# Minibinder design against a Novosphingobium DUF4262 domain-containing protein

The target is a DUF4262 domain-containing protein from Novosphingobium.

Target sequence: MTERHGQVLDLVTEHGYCAMLISDPDSDEPDWGYSVGFPKSLGQGEVIVFGLSDDVHRHMICEVFAKCQGAGLRLTDGVRIDGLLQGFDVIARKVHVSNIHTDHLRFAMWCSLFMCHQPLTEVYQLVWPSAATGLFPWDSGCHPDVIALQPALYQPRLNS

Starting minibinder sequence: MSNYVIVAEEKDENGDLVYYVQDREDPSKRYEIDEMIIYYLRELIEEDGKLPEDLAEDFDLLKPFGVDEDIGKVVVEQIVNR

Predicted starting complex, target first:
């Protein structure tokens, strides 16, 4: 019996969303956070963010929820979102369907299936730029560490 | 009767269960499944009244979770035969 699954669904029902914060000291992968429940509560896609601290991930997810709920933010590929990080904008990028899998989005996928009886299809990665240069991972000259911390889920998953 | 059964093993220290579809004859031939697969299929059968033969589209919804139709049928058989 998985009490954690029930608790996540209860939070979505009571508060509109749950922020899942993933940190594995035994893994070489970057930490990440993602939302559960944005489609049910807002009619918008979920969000996922990589490579920052748990507190920053939680804050960014919370602010996106609030902006969608009360400030007219619509999540679309390429939208700039201010106020998530001090001093620079974040760009939302639509996650390619080939990257919507249980390795990164497990509870959001279960929430969509259990609460909505449909697959999760709308997810947006919150991509942050280098604090030193303002360059995003797709910009020429972006520092390799900024790129490596942010797997590009907005590109098709490589299998050929 | 399938050659596979659902088993649950207690994780160390916390008492949480991990679920597997496991070969009856060779316990090392096993596949970990998310408990929510069992819960989801039970709700369809017991609450929504779906017959096991009518679950093909629901098995398609489970594919992203690593559950193909064969694994789904084992889970359903274990639910019905409890």
């Amino acid at each position: 019996m998985t009490e954690r699954h029930g608790q996540v669904l209860d939070l979505v029902t009571e508060h509109g969303y749950c922020a899942m914060l993933i940190s594995d000291p035994d893994s070489d992968e970057p930490d990440w956070g993602y939302s559960v429940g944005f489609p049910k509560s807002l009619g918008q896609g979920e969000v996922i963010v990589f490579g920052l601290s748990d507190d920053v991930h939680r804050h960014m997810i919370c602010e996106v929820f609030a902006k969608c709920q009360g400030a007219g933010l619509r999540l679309t590929d390429g939208v700039r979102i201010d106020g998530l990080l001090q001093g620079f904008d974040v760009i939302a990028r639509k996650v390619h369907v080939s990257n919507i899998h249980t390795d990164h989005l497990r509870f959001a996928m279960w929430c969509s299936l259990f609460m909505c009886h449909q697959p999760l299809t709308e997810v947006y990665q919150l991509v942050w730029p280098s604090a030193a240069t303002g360059l995003f991972p797709w910009d020429s000259g972006c520092h390799p560490d900024v790129i490596a911390l942010q797997p590009a889920l907005y590109q098709p998953r490589l299998n050929s | 009767m399938s050659n596979y059964v659902i088993v649950a093993e207690e994780k160390d220290e916390n008492g949480d269960l991990v679920y597997y579809v496991q070969d009856r004859e060779d316990p090392s031939k096993r596949y970990e499944i998310d408990e929510m697969i069992i819960y989801y299929l039970r709700e369809l059968i017991e609450e929504d009244g779906k017959l096991p033969e009518d679950l093909a589209e629901d098995f398609d919804l489970l594919k992203p979770f690593g559950v193909d139709e064969d694994i789904g049928k084992v889970v359903v058989e274990q639910i019905v035969n409890r």

All structures and binding changes here come from computer predictions of the interface, and none is measured.

## 1. D34->N/Y39->E

What D34->N/Y39->E does is reduce predicted binding compared with the reference, meaning the best design so far, which here is the starting binder. Binder loop residue D34 forms a salt bridge with target R106 and a hydrogen bond with target W110, while Y39, in the binder's first helix, rests against target F114.

The mutant has no reliable pose, so its contacts are unknown. Asparagine removes the charge that pairs with the arginine, and glutamate puts a charge beside an aromatic ring. Either could be responsible, and neither edit is kept.

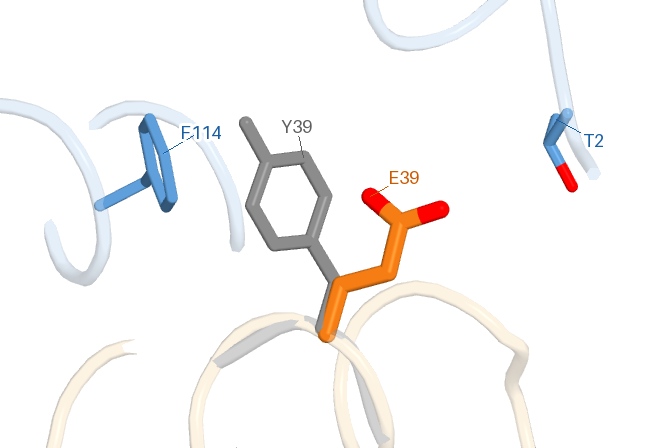
Y39->E laid onto the reference pose near target T2 and F114, with the old side chain in gray, the new one in orange and target residues in blue. The close-ups each come from a single predicted structure, whose polar contacts are dashed; only those that persist from model to model count as bonds in the text.

## 2. D34->R/F65->Y

The pair D34->R/F65->Y seems to hurt predicted binding badly. In the reference, binder loop residue F65 lies against target T102, M109, W110 and L113, a mostly nonpolar patch.

Again the mutant cannot be placed with confidence. Tyrosine may bring its hydroxyl where it has no partner, and arginine at 34 would face the like charge of target R106. The two effects cannot be separated, and both edits are dropped.

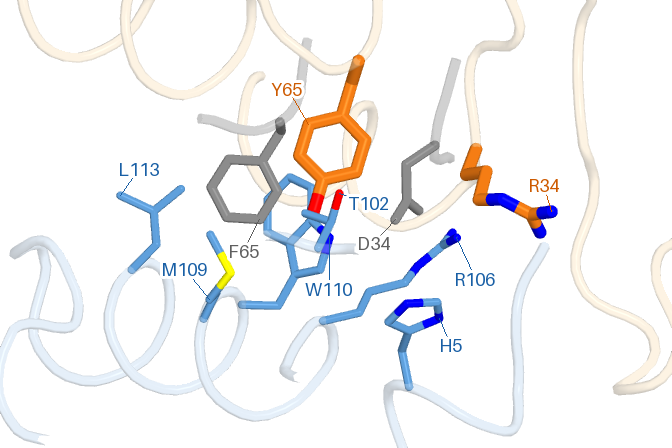
D34->R/F65->Y laid onto the reference pose, with target H5, T102, R106, M109, W110 and L113.

## 3. M36->L

With M36->L on the binder, predicted binding is down against the reference. M36, in the first helix, contacts target H5 and W110, and the leucine mutant yields no dependable pose. Both side chains are hydrophobic, so shape is the likelier issue: flexible, unbranched methionine may fit against these rings in a way that leucine cannot. M36 stays.

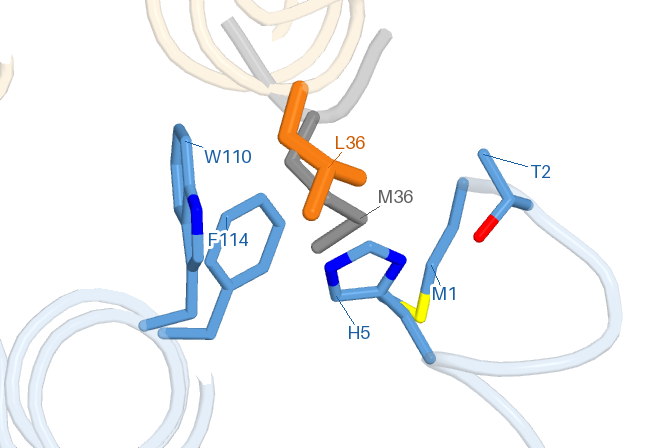
M36->L with target M1, T2, H5, W110 and F114.

## 4. I37->V

Engineered into the reference, I37->V is predicted to tighten binding greatly. This first-helix position touches target W110 both before and after the loss of a methyl group. The differences appear nearby: binder Y40 gains contact with W110 and binder E43 with target F114, while binder Y39 loses F114.

The smaller side chain may let the helix settle more favorably against the target, though the contacts only partly explain so large a gain. This mutant becomes the reference.

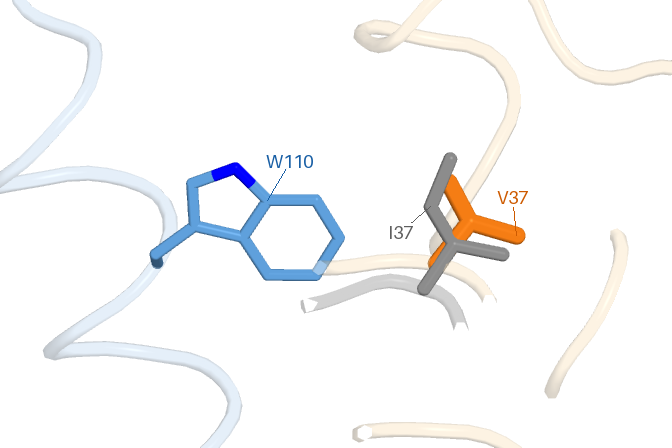
I37->V beside target W110.

## 5. Y40->E

Relative to the reference, Y40->E is predicted to bind far worse. Binder Y40, in the first helix, lies against target W110, L113 and F114 and hydrogen-bonds to H117. No convincing pose emerges with glutamate. It could in principle hydrogen-bond to a histidine, but it probably cannot replace the ring's broad nonpolar surface, and its charge would be costly to bury. The edit is discarded.

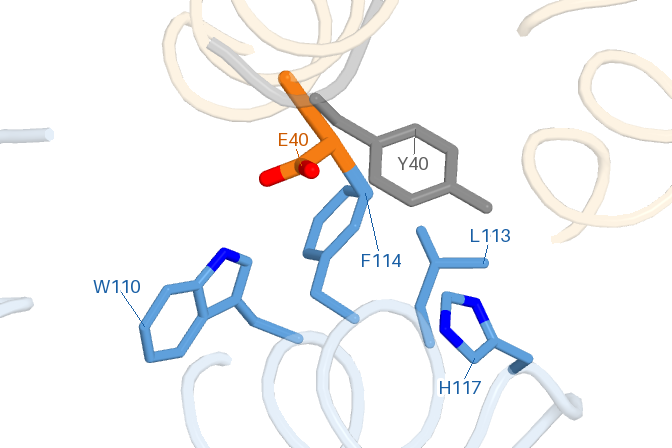
Y40->E with target W110, L113, F114 and H117.

## 6. Y40->W/V80->K

The effect of Y40->W/V80->K is to boost predicted binding. Binder W40 keeps the contacts with target W110, L113 and F114, and packs against H117 in place of the tyrosine's hydrogen bond. Binder L44 now reaches H117 too. Position 80, in the third helix, makes no consistent contact with the target as valine or lysine.

The larger ring is the plausible source of the gain, but the edits are not tested separately. Both enter the reference.

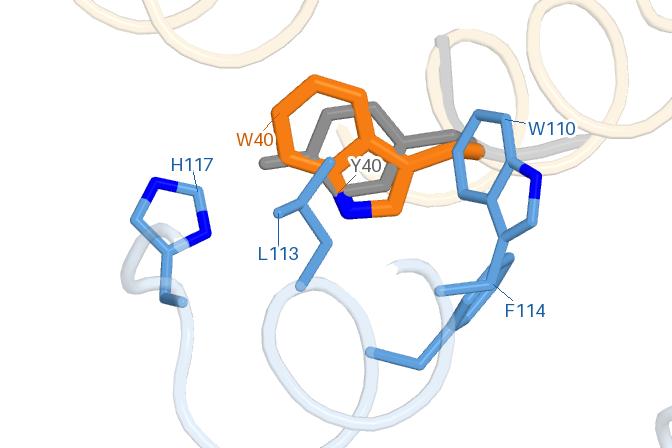
Y40->W with target W110, L113, F114 and H117.

## 7. W40->V

W40->V appears very damaging to predicted binding. The binder's tryptophan spans the target from W110 to H117, and with valine the model finds no trustworthy pose. A short, branched side chain presumably leaves much of that surface uncovered, which suggests that this position needs size as well as hydrophobicity. W40 is retained.

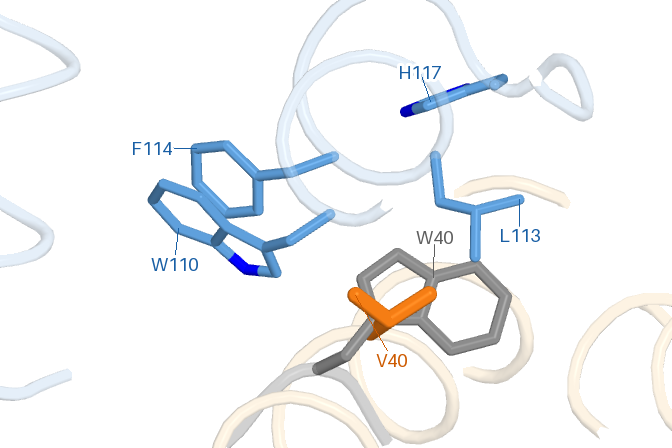
W40->V with target W110, L113, F114 and H117.

## 8. M36->G/W40->L

M36->G/W40->L on the binder sends predicted binding far below the reference. At this stage binder M36 contacts target M1, T2, H5, W110 and F114, whereas G36 makes only a backbone hydrogen bond to W110. Binder L40 keeps L113 and F114 but no longer reaches W110 or H117.

The pose shifts, with binder D34 and V37 losing their hold on W110 as binder Y39 moves onto H5 and W110. Shrinking both side chains probably hollows out the interface, and glycine may also loosen the helix. The share of each edit is unknown, and neither is carried forward.

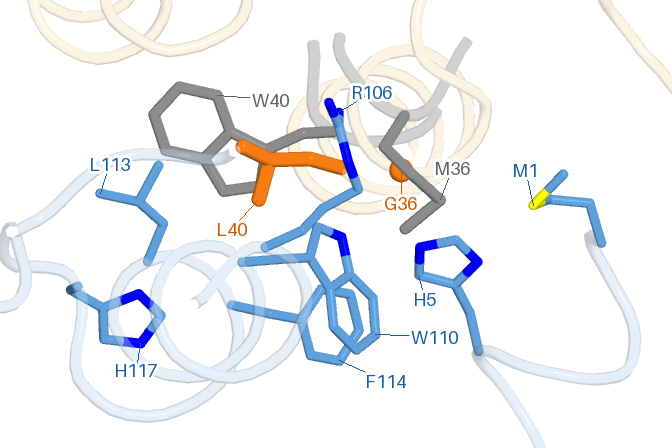
M36->G/W40->L with target M1, H5, R106, W110, L113, F114 and H117.

## 9. F65->L

Introduced into the reference, F65->L is predicted to loosen binding sharply. Binder F65 covers target T102, M109, W110 and L113, and the leucine mutant has no well-defined pose. Leucine is nonpolar but lacks the flat face and reach of a phenyl ring, which this patch seems to need. This single edit shows that position 65 is sensitive in its own right, and phenylalanine stays.

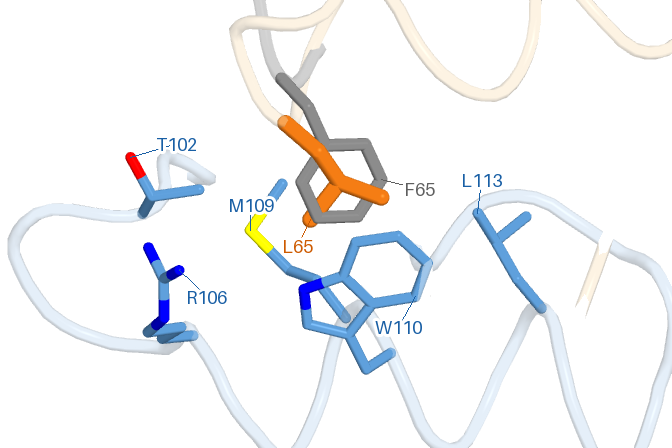
F65->L with target T102, R106, M109, W110 and L113.

## 10. Y39->V/E43->K

Compared with the reference, Y39->V/E43->K is expected to bind better. Both positions are in the binder's first helix. Y39 by now touches target M1 and T2, whereas V39 contacts F114. Position 43 touches F114 as either glutamate or lysine. Binder E35 also regains the hydrogen bond to target T2 that it has in the starting design.

Valine may suit the edge of F114 while freeing room near the target's N-terminus, and lysine's long aliphatic stem and positive charge can both suit an aromatic neighbor. Neither edit can be credited alone, and both join the reference.

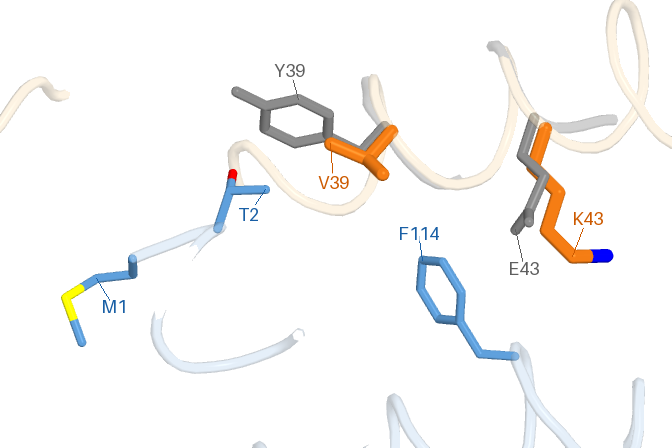
Y39->V/E43->K with target M1, T2 and F114.

## 11. D34->L

What D34->L does is cut predicted binding steeply. Leucine can form neither the salt bridge with target R106 nor a side-chain hydrogen bond with target W110, and the mutant's placement is uncertain. Unlike mutants 1 and 2, this one changes binder position 34 alone, which supports the idea that the aspartate is a polar anchor. D34 remains.

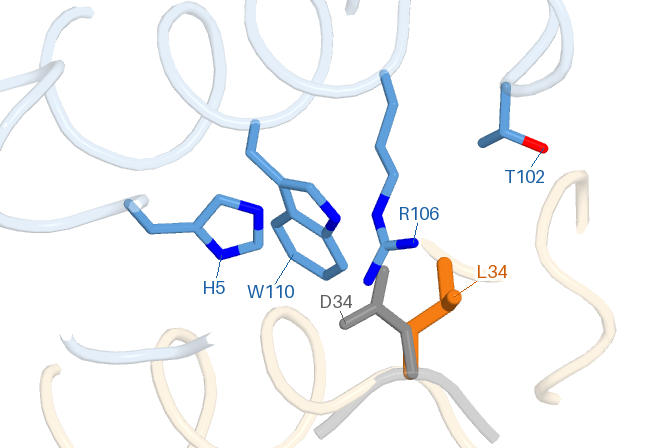
D34->L laid onto the reference pose, with target H5, T102, R106 and W110.

## 12. E35->H/V39->F

E35->H/V39->F seems to hurt predicted binding. Binder E35, in the first helix, hydrogen-bonds to target T2, while H35 only grazes target H5. Binder F39 contacts target M1 instead of F114, much as tyrosine does just before mutant 10.

An aromatic ring at 39 may be too bulky for the spot valine occupies, but the lost hydrogen bond could equally explain the decline. The reference is unchanged.

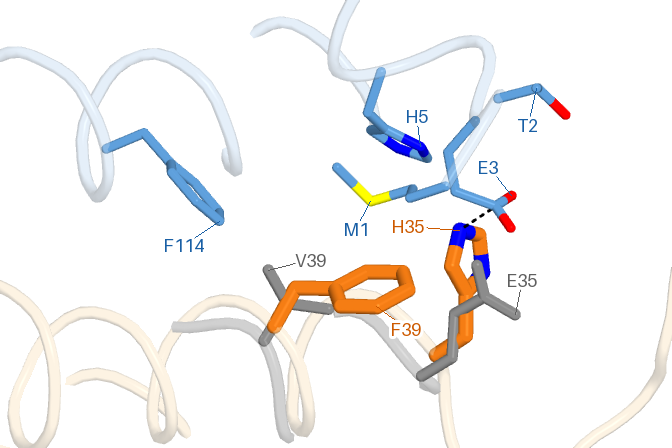
E35->H/V39->F with target M1, T2, E3, H5 and F114.

## 13. M36->H

With M36->H on the binder, predicted binding falls well below the reference. Binder M36 contacts target T2, H5, W110 and F114. In the mutant the binder moves, and H36 lies against L113, F114 and H117 instead. Binder D34 loses its hydrogen bond and packing with W110, and binder E35 loses its bond to T2.

A rigid, polar ring apparently cannot fill methionine's place. Together with the leucine result, this points to a site that favors a slender, flexible, nonpolar chain. The edit is not kept.

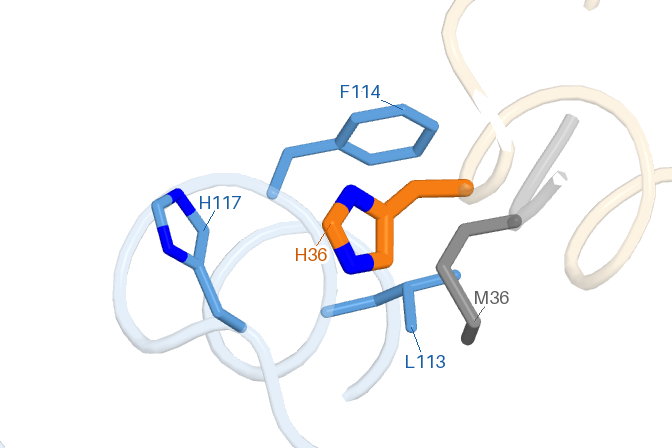
M36->H with the old binder laid onto the new pose, showing target L113, F114 and H117.

## 14. V37->L

Built into the reference, V37->L is predicted to weaken binding substantially. Leucine still touches target W110, but binder W40 and L44 both lose contact with target H117. The extra bulk may tilt the first helix so that its later turns lift away. That fits the advantage of valine over isoleucine in mutant 4, since the smallest of the three side chains does best. V37 is retained.

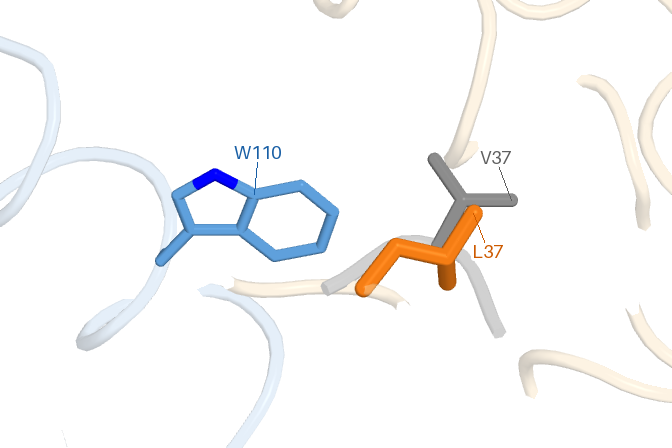
V37->L beside target W110.

## 15. P64->L

Relative to the reference, P64->L is expected to bind much worse. P64, in the binder loop next to F65, only brushes target T102 and M109. Leucine makes contact with target P119, but binder W40 and L61 lose H117.

Proline restricts the backbone, so its value may lie in shaping the loop and positioning its neighbors. A residue with little direct contact can still matter, and P64 stays.

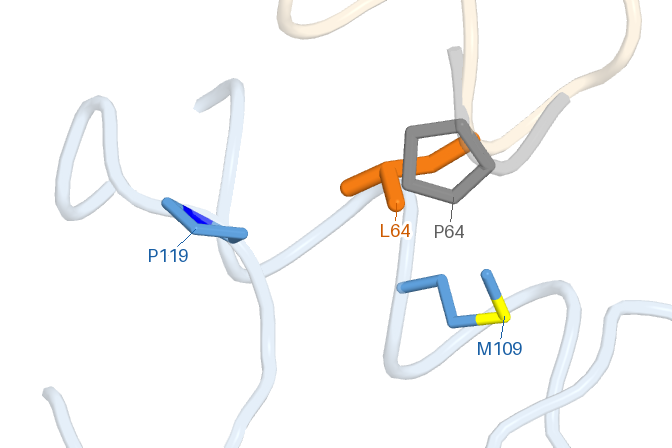
P64->L with target M109 and P119.

## 16. D34->W/D58->H

The effect of D34->W/D58->H is a large drop in predicted binding. In the reference, binder D34 pairs with target R106 and W110, and D58, in the binder's second helix, hydrogen-bonds to target H117. The mutant gives no credible pose. Both carboxylates are gone, and tryptophan may also crowd its site. Since D34->L is very harmful by itself, this result says little about D58. Neither edit is kept.

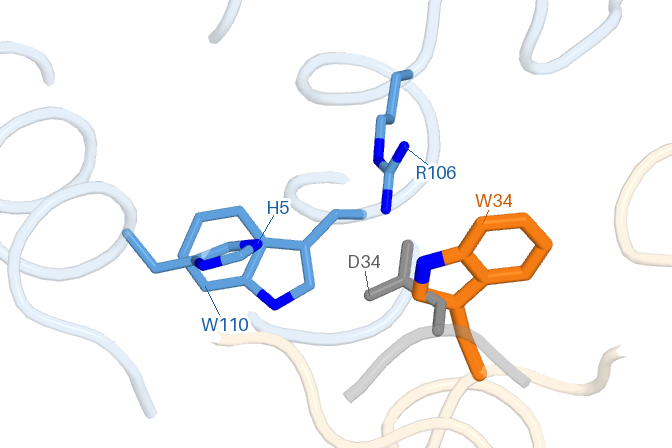
D34->W with target H5, R106 and W110.

## The final design

The best design overall is mutant 10, which carries I37->V/Y39->V/Y40->W/E43->K/V80->K. It is predicted to bind far better than the starting binder, and its interface is modelled with confidence.

Final minibinder sequence: MSNYVIVAEEKDENGDLVYYVQDREDPSKRYEIDEMVIVWLRKLIEEDGKLPEDLAEDFDLLKPFGVDEDIGKVVVEQIKNR

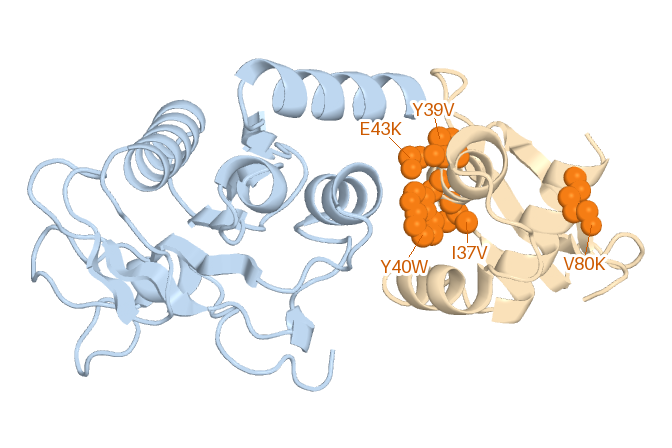
The whole final complex, with the target in pale blue, the binder in pale orange and the side chains that differ from the start as orange spheres.

## What this target wants from a binder

The predictions favor a binder that covers the target's helical face at M109, W110, L113 and F114, with polar contacts around the rim. Target W110 is the hub, touched by binder D34, M36, V37, W40, L62 and F65.

In the core, the predictions favor a large aromatic residue at binder position 40, phenylalanine at 65, flexible methionine at 36 and compact valine at 37. At the rim, they favor aspartate at 34 to pair with target R106 and W110, and proline at 64, probably to shape the loop.

Binder V39 and K43 beside target F114 are supported only as a pair. E35 and D58 hydrogen-bond to target T2 and H117, but neither is edited alone. Binder L44, L61 and L62 add nonpolar contacts and are untested.

The predictions argue against removing the negative charge at 34, putting a small or charged residue at 40, replacing the ring at 65 with leucine, or adding bulk at 37. Even swaps between similar hydrophobic residues can be costly here, and a new contact is a poor trade if it pulls the binder away from target W110 or H117.